# Substitutions in a minibinder against human Hikeshi

The target is human protein Hikeshi (HIKESHI).

Target sequence: MFGCLVAGRLVQTAAQQVAEDKFVFDLPDYESINHVVVFMLGTIPFPEGMGGSVYFSYPDSNGMPVWQLLGFVTNGKPSAIFKISGLKSGEGSQHPFGAMNIVRTPSVAQIGISVELLDSMAQQTPVGNAAVSSVDSFTQFTQKMLDNFYNFASSFAVSQAQMTPSPSEMFIPANVVLKWYENFQRRLAQNPLFW

Starting binder sequence: SDREELIELAERAALKLEMALQKLAHGDKDWAKHIIEYAIRLLREIEELATTPEEEEIVEQAIEAAQEALQLLEQGKPDEVEEILQEAIELLEELIQ

Here is the predicted structure of the unmutated complex.
């Protein structure tokens, strides 16, 4: 369904489904994280007229979760990069994760994805209004890099049924990351704008 | 006050139209359409609060521009949509003054 990537960390592809239409990723040591990439896995689109509102939750000084709307993912733009550095002082957003307000580990934040009607999403405003960043080309590069990595790694994926009796899990060979890195670097060196 | 509420709504509507421009630039036409539709609802609320002929005229022009942008979007004319949305934003900025 969804994936979550932080630079220098393994991609998370097993969101915790906390409701039919709500998914969560844990982000330990969140204070060291500057950007998070959220993307749709595979070929299953949102239902027509729907999309995903993406939230960031961190514990406040009292240990209570503060939820902030980061932005959106849609069928027209199925991946997005969100800047989360500096959000610890932001105002909370109205959010649909009410049962998730219970204090957890102080160093762990969460990314929440709520599948909603586009009409409802249109009424929401992200925190800091995701000031149009002069990093549009950085955002495009990072999204292209992520798509390239996902497509490359996915071509080597095997189901757990091929390795164990639990068929709902997917695995990739350990060397696929290195193969991807070498191929991506070579292509970038040949054409810095191939992405 | 009605003036303060009008300014807050105008700021919000301008923000939504700016967001719609960004989504159109990235090719998310369906999402942009929903944002513009919401902006028109905000403009209708501004119209109810307008108390001077200047305010009424500005908001009417902004509504017409936003509605024309929706029509152009459905016709696949994104360059013309951008210009029309920019006009609506400028009208709202005058209203905020």
């Amino acid at each position: 369904m969804f994936g979550c990537l932080v630079a220098g960390r393994l991609v998370q592809t097993a969101a915790q489904q906390v409701a039919e239409d709500k998914f969560v990723f844990d982000l330990p040591d969140y204070e060291s994280i500057n950007h998070v990439v959220v993307f749709m896995l595979g070929t299953i689109p949102f239902p027509e007229g729907m999309g995903g509102s993406v939230y960031f939750s961190y514990p406040d000084s009292n240990g209570m979760p503060v939820w902030q709307l980061l932005g959106f993912v849609t069928n027209g733009k199925p991946s997005a990069i969100f800047k989360i550095s500096g959000l610890k002082s932001g105002e909370g957003s109205q959010h649909p994760f009410g049962a998730m307000n219970i204090v957890r580990t102080p160093s762990v934040a969460q990314i929440g994805i709520s599948v909603e009607l586009l009409d409802s999403m249109a009424q929401q405003t992200p925190v800091g209004n995701a000031a149009v960043s002069s990093v549009d080309s950085f955002t495009q590069f990072t999204q292209k890099m992520l798509d390239n990595f996902y497509n490359f790694a996915s071509s080597f994926a095997v189901s757990q049924a091929q390795m164990t009796p639990s068929p709902s899990e997917m695995f990739i060979p350990a060397n696929v990351v290195l193969k991807w890195y070498e191929n991506f670097q070579r292509r970038l060196a040949q054409n810095p704008l191939f992405w | 006050s009605d003036r303060e509420e009008l300014i807050e709504l105008a700021e919000r509507a301008a923000l939504k139209l700016e967001m719609a421009l960004q989504k159109l630039a990235h090719g998310d036409k369906d999402w942009a359409k929903h944002i513009i539709e919401y902006a028109i609802r905000l403009l209708r609320e501004i119209e109810e609060l307008a108390t001077t002929p200047e305010e009424e005229e500005i908001v009417e022009q902004a509504i017409e521009a936003a509605q024309e942008a929706l029509q152009l979007l459905e016709q696949g004319k994104p360059d013309e949509v951008e210009e029309i949305l920019q006009e609506a934003i400028e009208l709202l900025e005058e209203l905020i003054q």

Every structure and outcome here comes from computational prediction rather than measurement.

## D30L

Problem: Would D30L hurt the starting binder's grip on the target?

Solution: Yes, it is predicted to weaken binding. Leucine replaces an acidic side chain in the binder's second helix. Neither version settles reliably onto Hikeshi, so contacts cannot explain the difference. The starting binder remains the template, the best design so far.

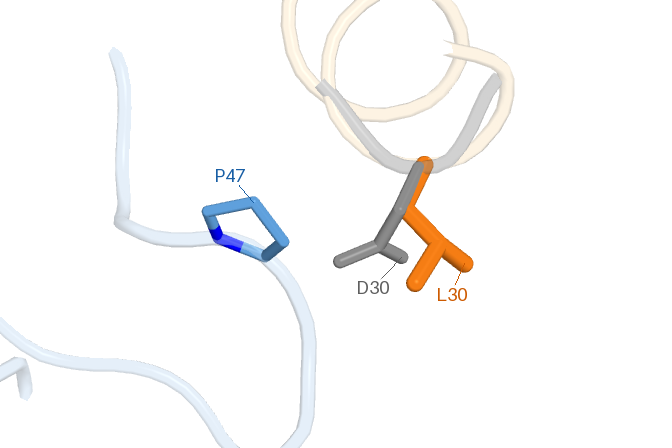
D30L near target Pro47, with the old binder overlaid on the new pose, the old side chain gray, the new one orange and target residues blue. These views use one predicted model apiece and draw its polar contacts as dashes; the discussion ignores those that don't recur across predictions.

## D28H+D30M

Problem: Is D28H+D30M neutral as far as binding goes?

Solution: No, it is predicted to be detrimental. The binder gives up two negative charges, one in a loop and one in helix 2. Its placement remains uncertain, and neither substitution can be blamed individually.

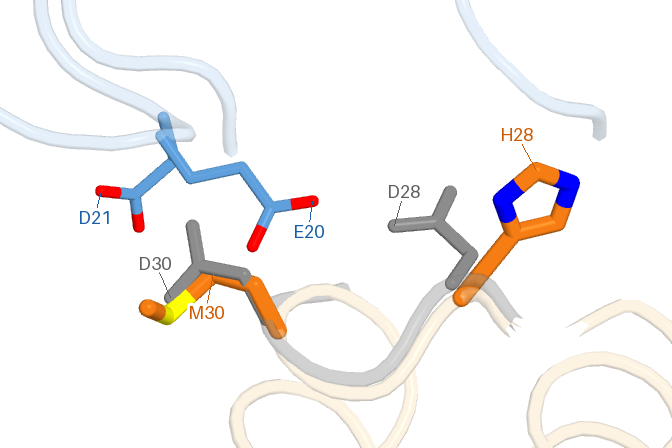
D28H+D30M with target Glu20 and Asp21, the old binder overlaid on the new pose.

## H26Y+D30E

Problem: If we swap in H26Y+D30E, does the binder hold on any differently?

Solution: Yes, it is expected to hold on better. A credible pose appears, with Tyr26 in binder helix 1 against target Lys77 and binder Glu30 against target Leu118. An aromatic ring can lie along lysine's carbon chain, and glutamate reaches one carbon farther than aspartate. Either may help, and both enter the new template.

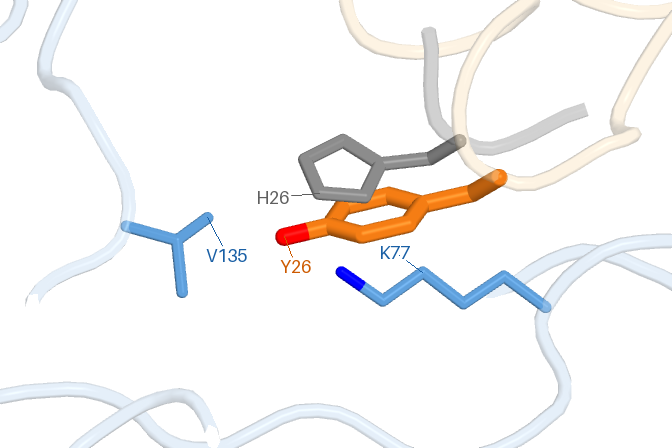
H26Y with target Lys77 and Val135.

## E30M

Problem: What does E30M do to target engagement?

Solution: Engagement is predicted to weaken. Binder Glu30 rests against target Leu118, but with methionine the whole pose becomes doubtful. Methionine ought to suit a leucine neighbour, so glutamate may offer something beyond packing, perhaps its charge.

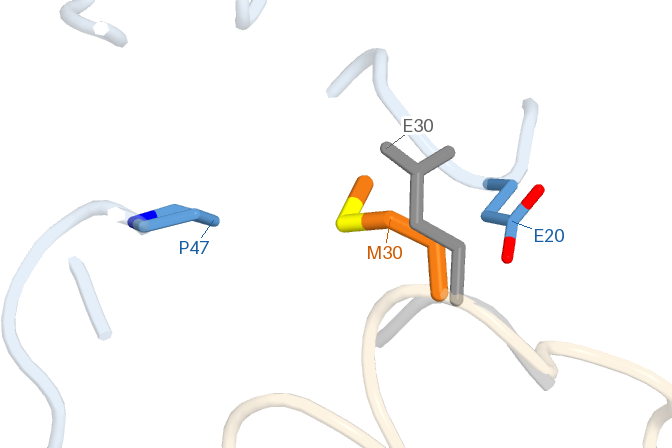
E30M with target Glu20 and Pro47, the old binder overlaid on the new pose.

## E30D+I35F

Problem: Is E30D+I35F tolerated without loss of affinity?

Solution: No, predicted affinity falls. The template's Glu30 meets target Leu118 and its Ile35 grazes target Ala122, whereas this design has no dependable placement. The shorter acid, the bulkier ring or both could be responsible.

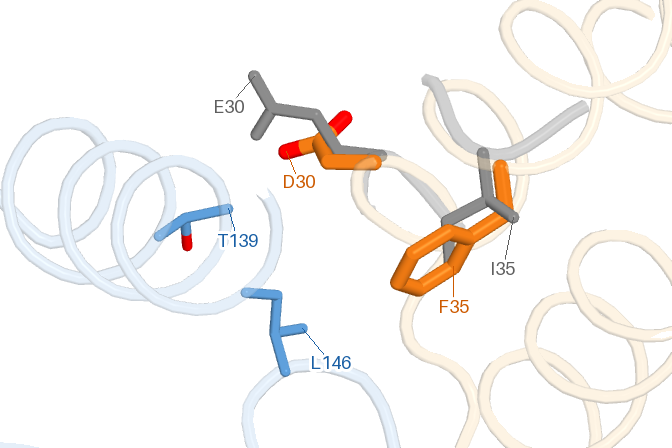
E30D+I35F with target Thr139 and Leu146, the old binder overlaid on the new pose.

## K16R+E30D

Problem: Would K16R+E30D hurt the binder's grip?

Solution: Yes, modelled binding weakens. Lys16, in binder helix 1, hydrogen-bonds to target Thr125 and to the backbone of target Ala122 and Gln124. After the substitutions, the pose is unreliable. Arginine keeps the charge but may fit those partners poorly, although the accompanying E30D prevents a firm conclusion.

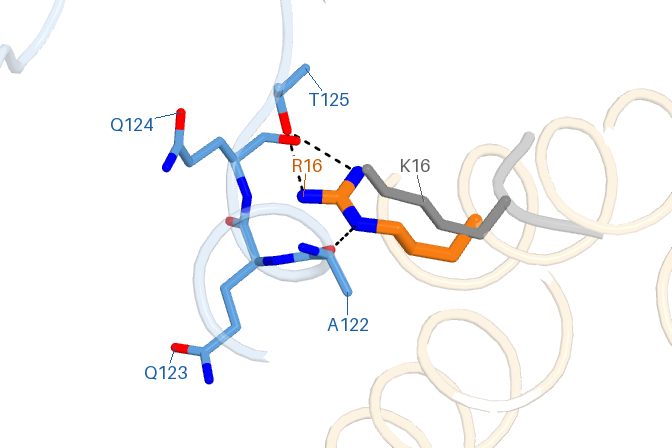
K16R with target Ala122, Gln123, Gln124 and Thr125.

## K16L

Problem: Is K16L a neutral change for binding?

Solution: No, the computed effect is harmful. Leucine's side chain cannot donate the hydrogen bonds that binder Lys16 makes, and the design no longer docks convincingly. This lone substitution suggests that lysine's amino group helps position the binder.

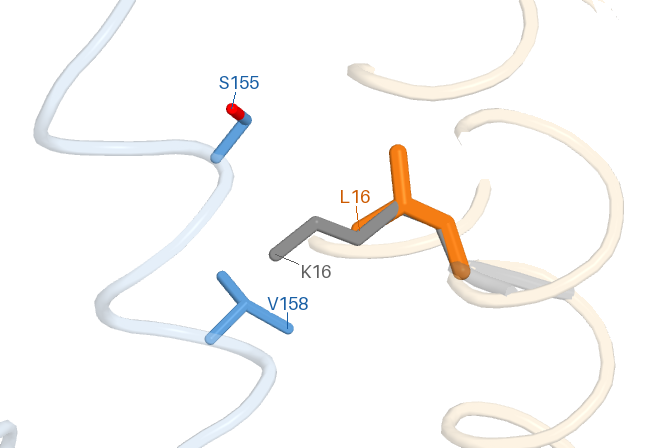
K16L with target Ser155 and Val158, the old binder overlaid on the new pose.

## E30D+I35L

Problem: With E30D+I35L swapped in, does the binder hold on any differently?

Solution: Yes, its predicted hold loosens. The contacts with target Leu118 and Ala122 give way to an uncertain pose. Every design that adds E30D to this template fares worse, which casts suspicion on the shorter acid, but each also carries another substitution.

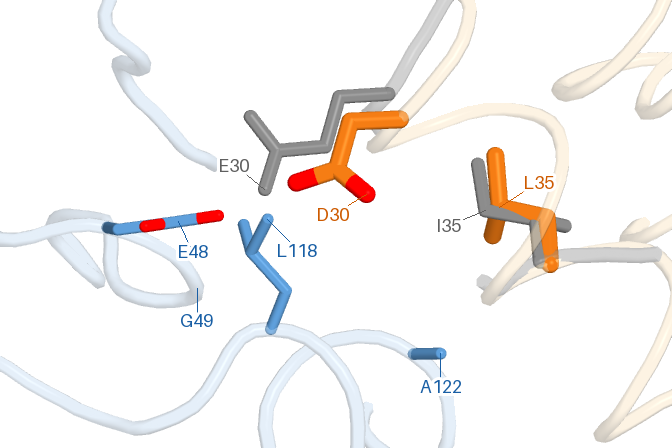
E30D+I35L with target Glu48, Gly49, Leu118 and Ala122.

## K23W+H34R

Problem: What consequence does K23W+H34R have for engagement?

Solution: Much stronger engagement is predicted. Binder Lys23 has no consistent partner, whereas Trp23 lies against target Phe72, Thr74 and Lys77. Binder Arg34 keeps histidine's contact with target Leu118 and replaces a hydrogen bond to target Asp119 with a salt bridge.

Broader packing and charge pairing plausibly outweigh the loss of binder Lys16's hydrogen bond to target Thr125, though their shares cannot be separated. This design becomes the template.

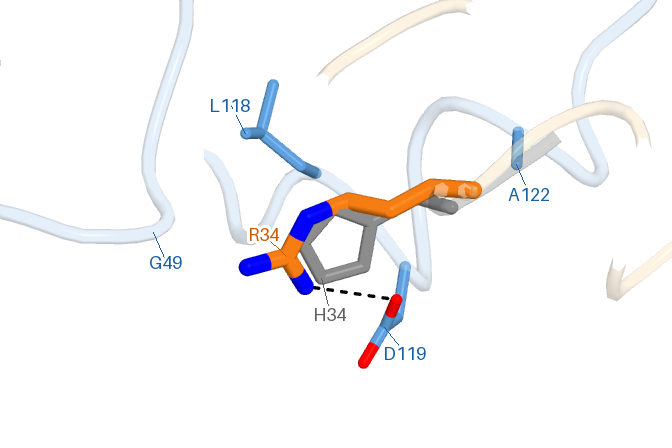
H34R with target Gly49, Leu118, Asp119 and Ala122.

## R34N

Problem: Is R34N tolerated without loss of affinity?

Solution: Yes, predicted affinity is about unchanged. Binder Asn34 still touches target Leu118 but loses the salt bridge to target Asp119. Binder Arg41 takes over that pairing, and binder Glu37 no longer sits close to the same acid. These shifts may compensate. The template keeps Arg34.

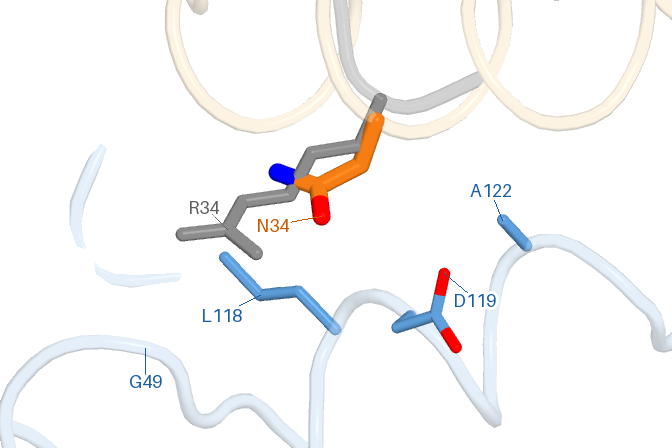
R34N with target Gly49, Leu118, Asp119 and Ala122.

## Y38W

Problem: Would Y38W hurt the binder's grip?

Solution: Yes, it is predicted to weaken binding greatly. Either ring at this helix 2 position contacts target Ala122 and Gln123. Elsewhere, binder Leu15 newly meets target Asn129, and binder Tyr26 meets target Thr139 and Gln143. The larger ring may shift the interface, but the contacts alone do not explain so large a loss.

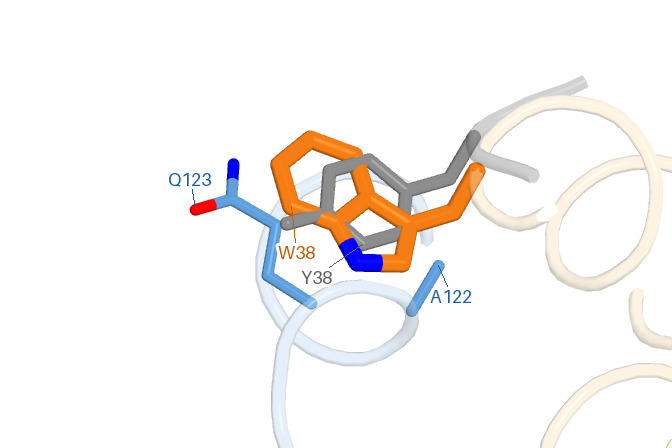
Y38W with target Ala122 and Gln123.

## W31F

Problem: Is W31F neutral as far as binding goes?

Solution: No, it is predicted to be highly beneficial. Phe31, in binder helix 2, touches the same target residues as tryptophan: Phe72, Thr74, Leu118, Met121 and Ala122. Meanwhile, binder Tyr38 loses contact with target Ala122. The smaller ring may sit more comfortably on this largely hydrophobic patch, though its unchanged partners cannot establish that. Phe31 joins the template.

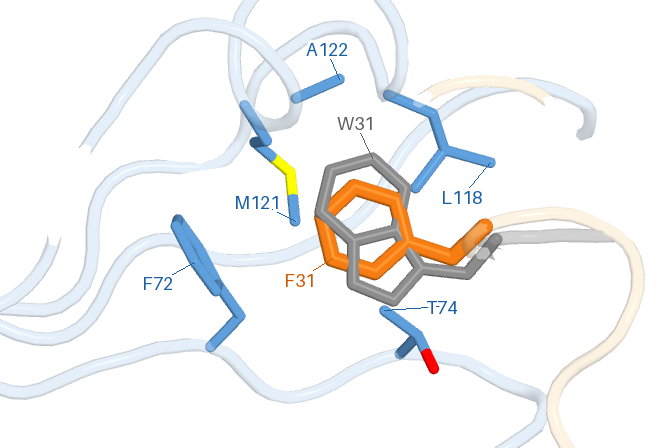
W31F with target Phe72, Thr74, Leu118, Met121 and Ala122.

## Y38H

Problem: If we swap in Y38H, does the binder hold on any differently?

Solution: Yes, its modelled hold is slightly weaker. Binder His38 preserves tyrosine's contact with target Gln123. Binder Gln22 now touches target Ser133, and binder Tyr26 hydrogen-bonds to the backbone of target Val132, without net benefit. The smaller, more polar ring may pack a little less well, and the template keeps Tyr38.

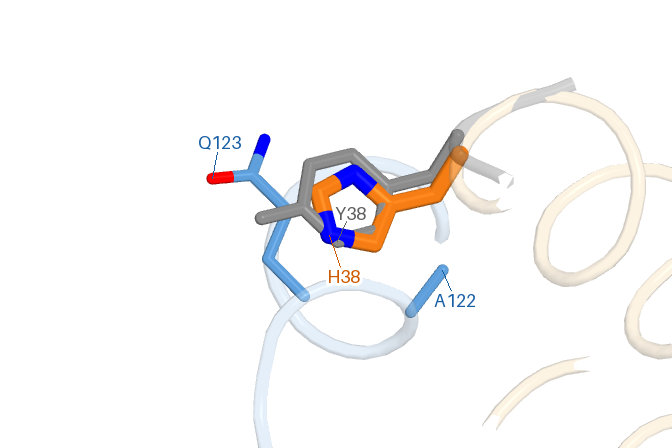
Y38H with target Ala122 and Gln123.

## M19S+R41Y

Problem: What does M19S+R41Y mean for target engagement?

Solution: Weaker engagement is expected. Met19, in binder helix 1, leans on target Phe72, and binder Arg41 brushes target Gln123, but neither replacement finds a lasting partner. Binder Arg34 also loses its packing against target Asp119, while binder Tyr26 gains contact with target Ser134. Losing methionine's hydrophobic reach is a plausible cause, but neither substitution is tested alone.

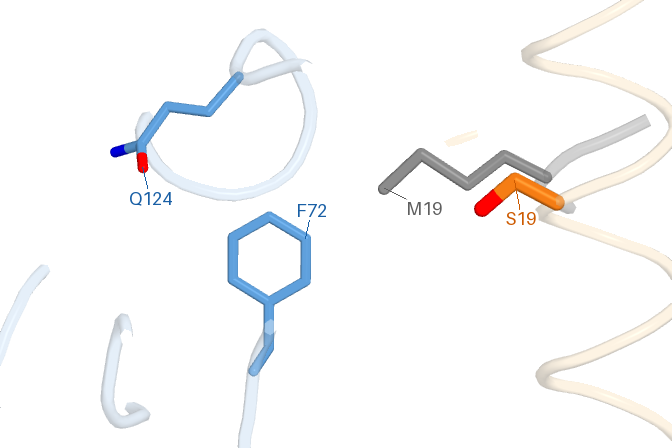
M19S with target Phe72 and Gln124.

## What Hikeshi wants from a binder

The best design is the template carrying K23W+H26Y+D30E+W31F+H34R. It ranks far above the starting binder, and its interface is predicted with confidence.

Its sequence: SDREELIELAERAALKLEMALQWLAYGDKEFAKRIIEYAIRLLREIEELATTPEEEEIVEQAIEAAQEALQLLEQGKPDEVEEILQEAIELLEELIQ

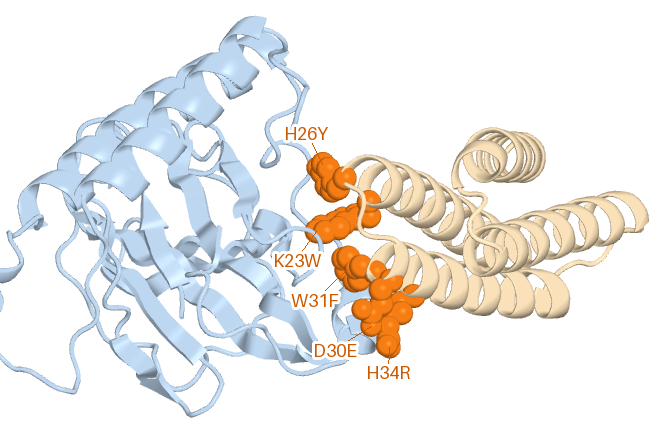
The whole final complex, with the target pale blue, the binder pale orange and side chains that differ from the start as orange spheres.

The predictions favor a hydrophobic centre, with binder Phe31 spanning Phe72 on a target strand and Leu118, Met121 and Ala122 on a target helix. Binder Met19 and Trp23 also cover target Phe72, while the binder's aromatic Trp23 and Tyr26 meet target Lys77.

Around that centre, they favor lysine at binder position 16 for hydrogen bonds to the target backbone, glutamate at 30 beside target Leu118, and an arginine within reach of target Asp119. Binder Arg34 supplies that charge, although asparagine does about as well there when Arg41 steps in. The binder also retains Asp28, hydrogen-bonded to target Thr74, Ile35 against target Ala122, and Tyr38 against target Gln123.

On the binder, the predictions disfavor tryptophan at 31 or 38, leucine at 16, leucine or methionine at 30 and, mildly, histidine at 38. Serine at 19 and aspartate at 30 are suspect, but only on the evidence of combined substitutions.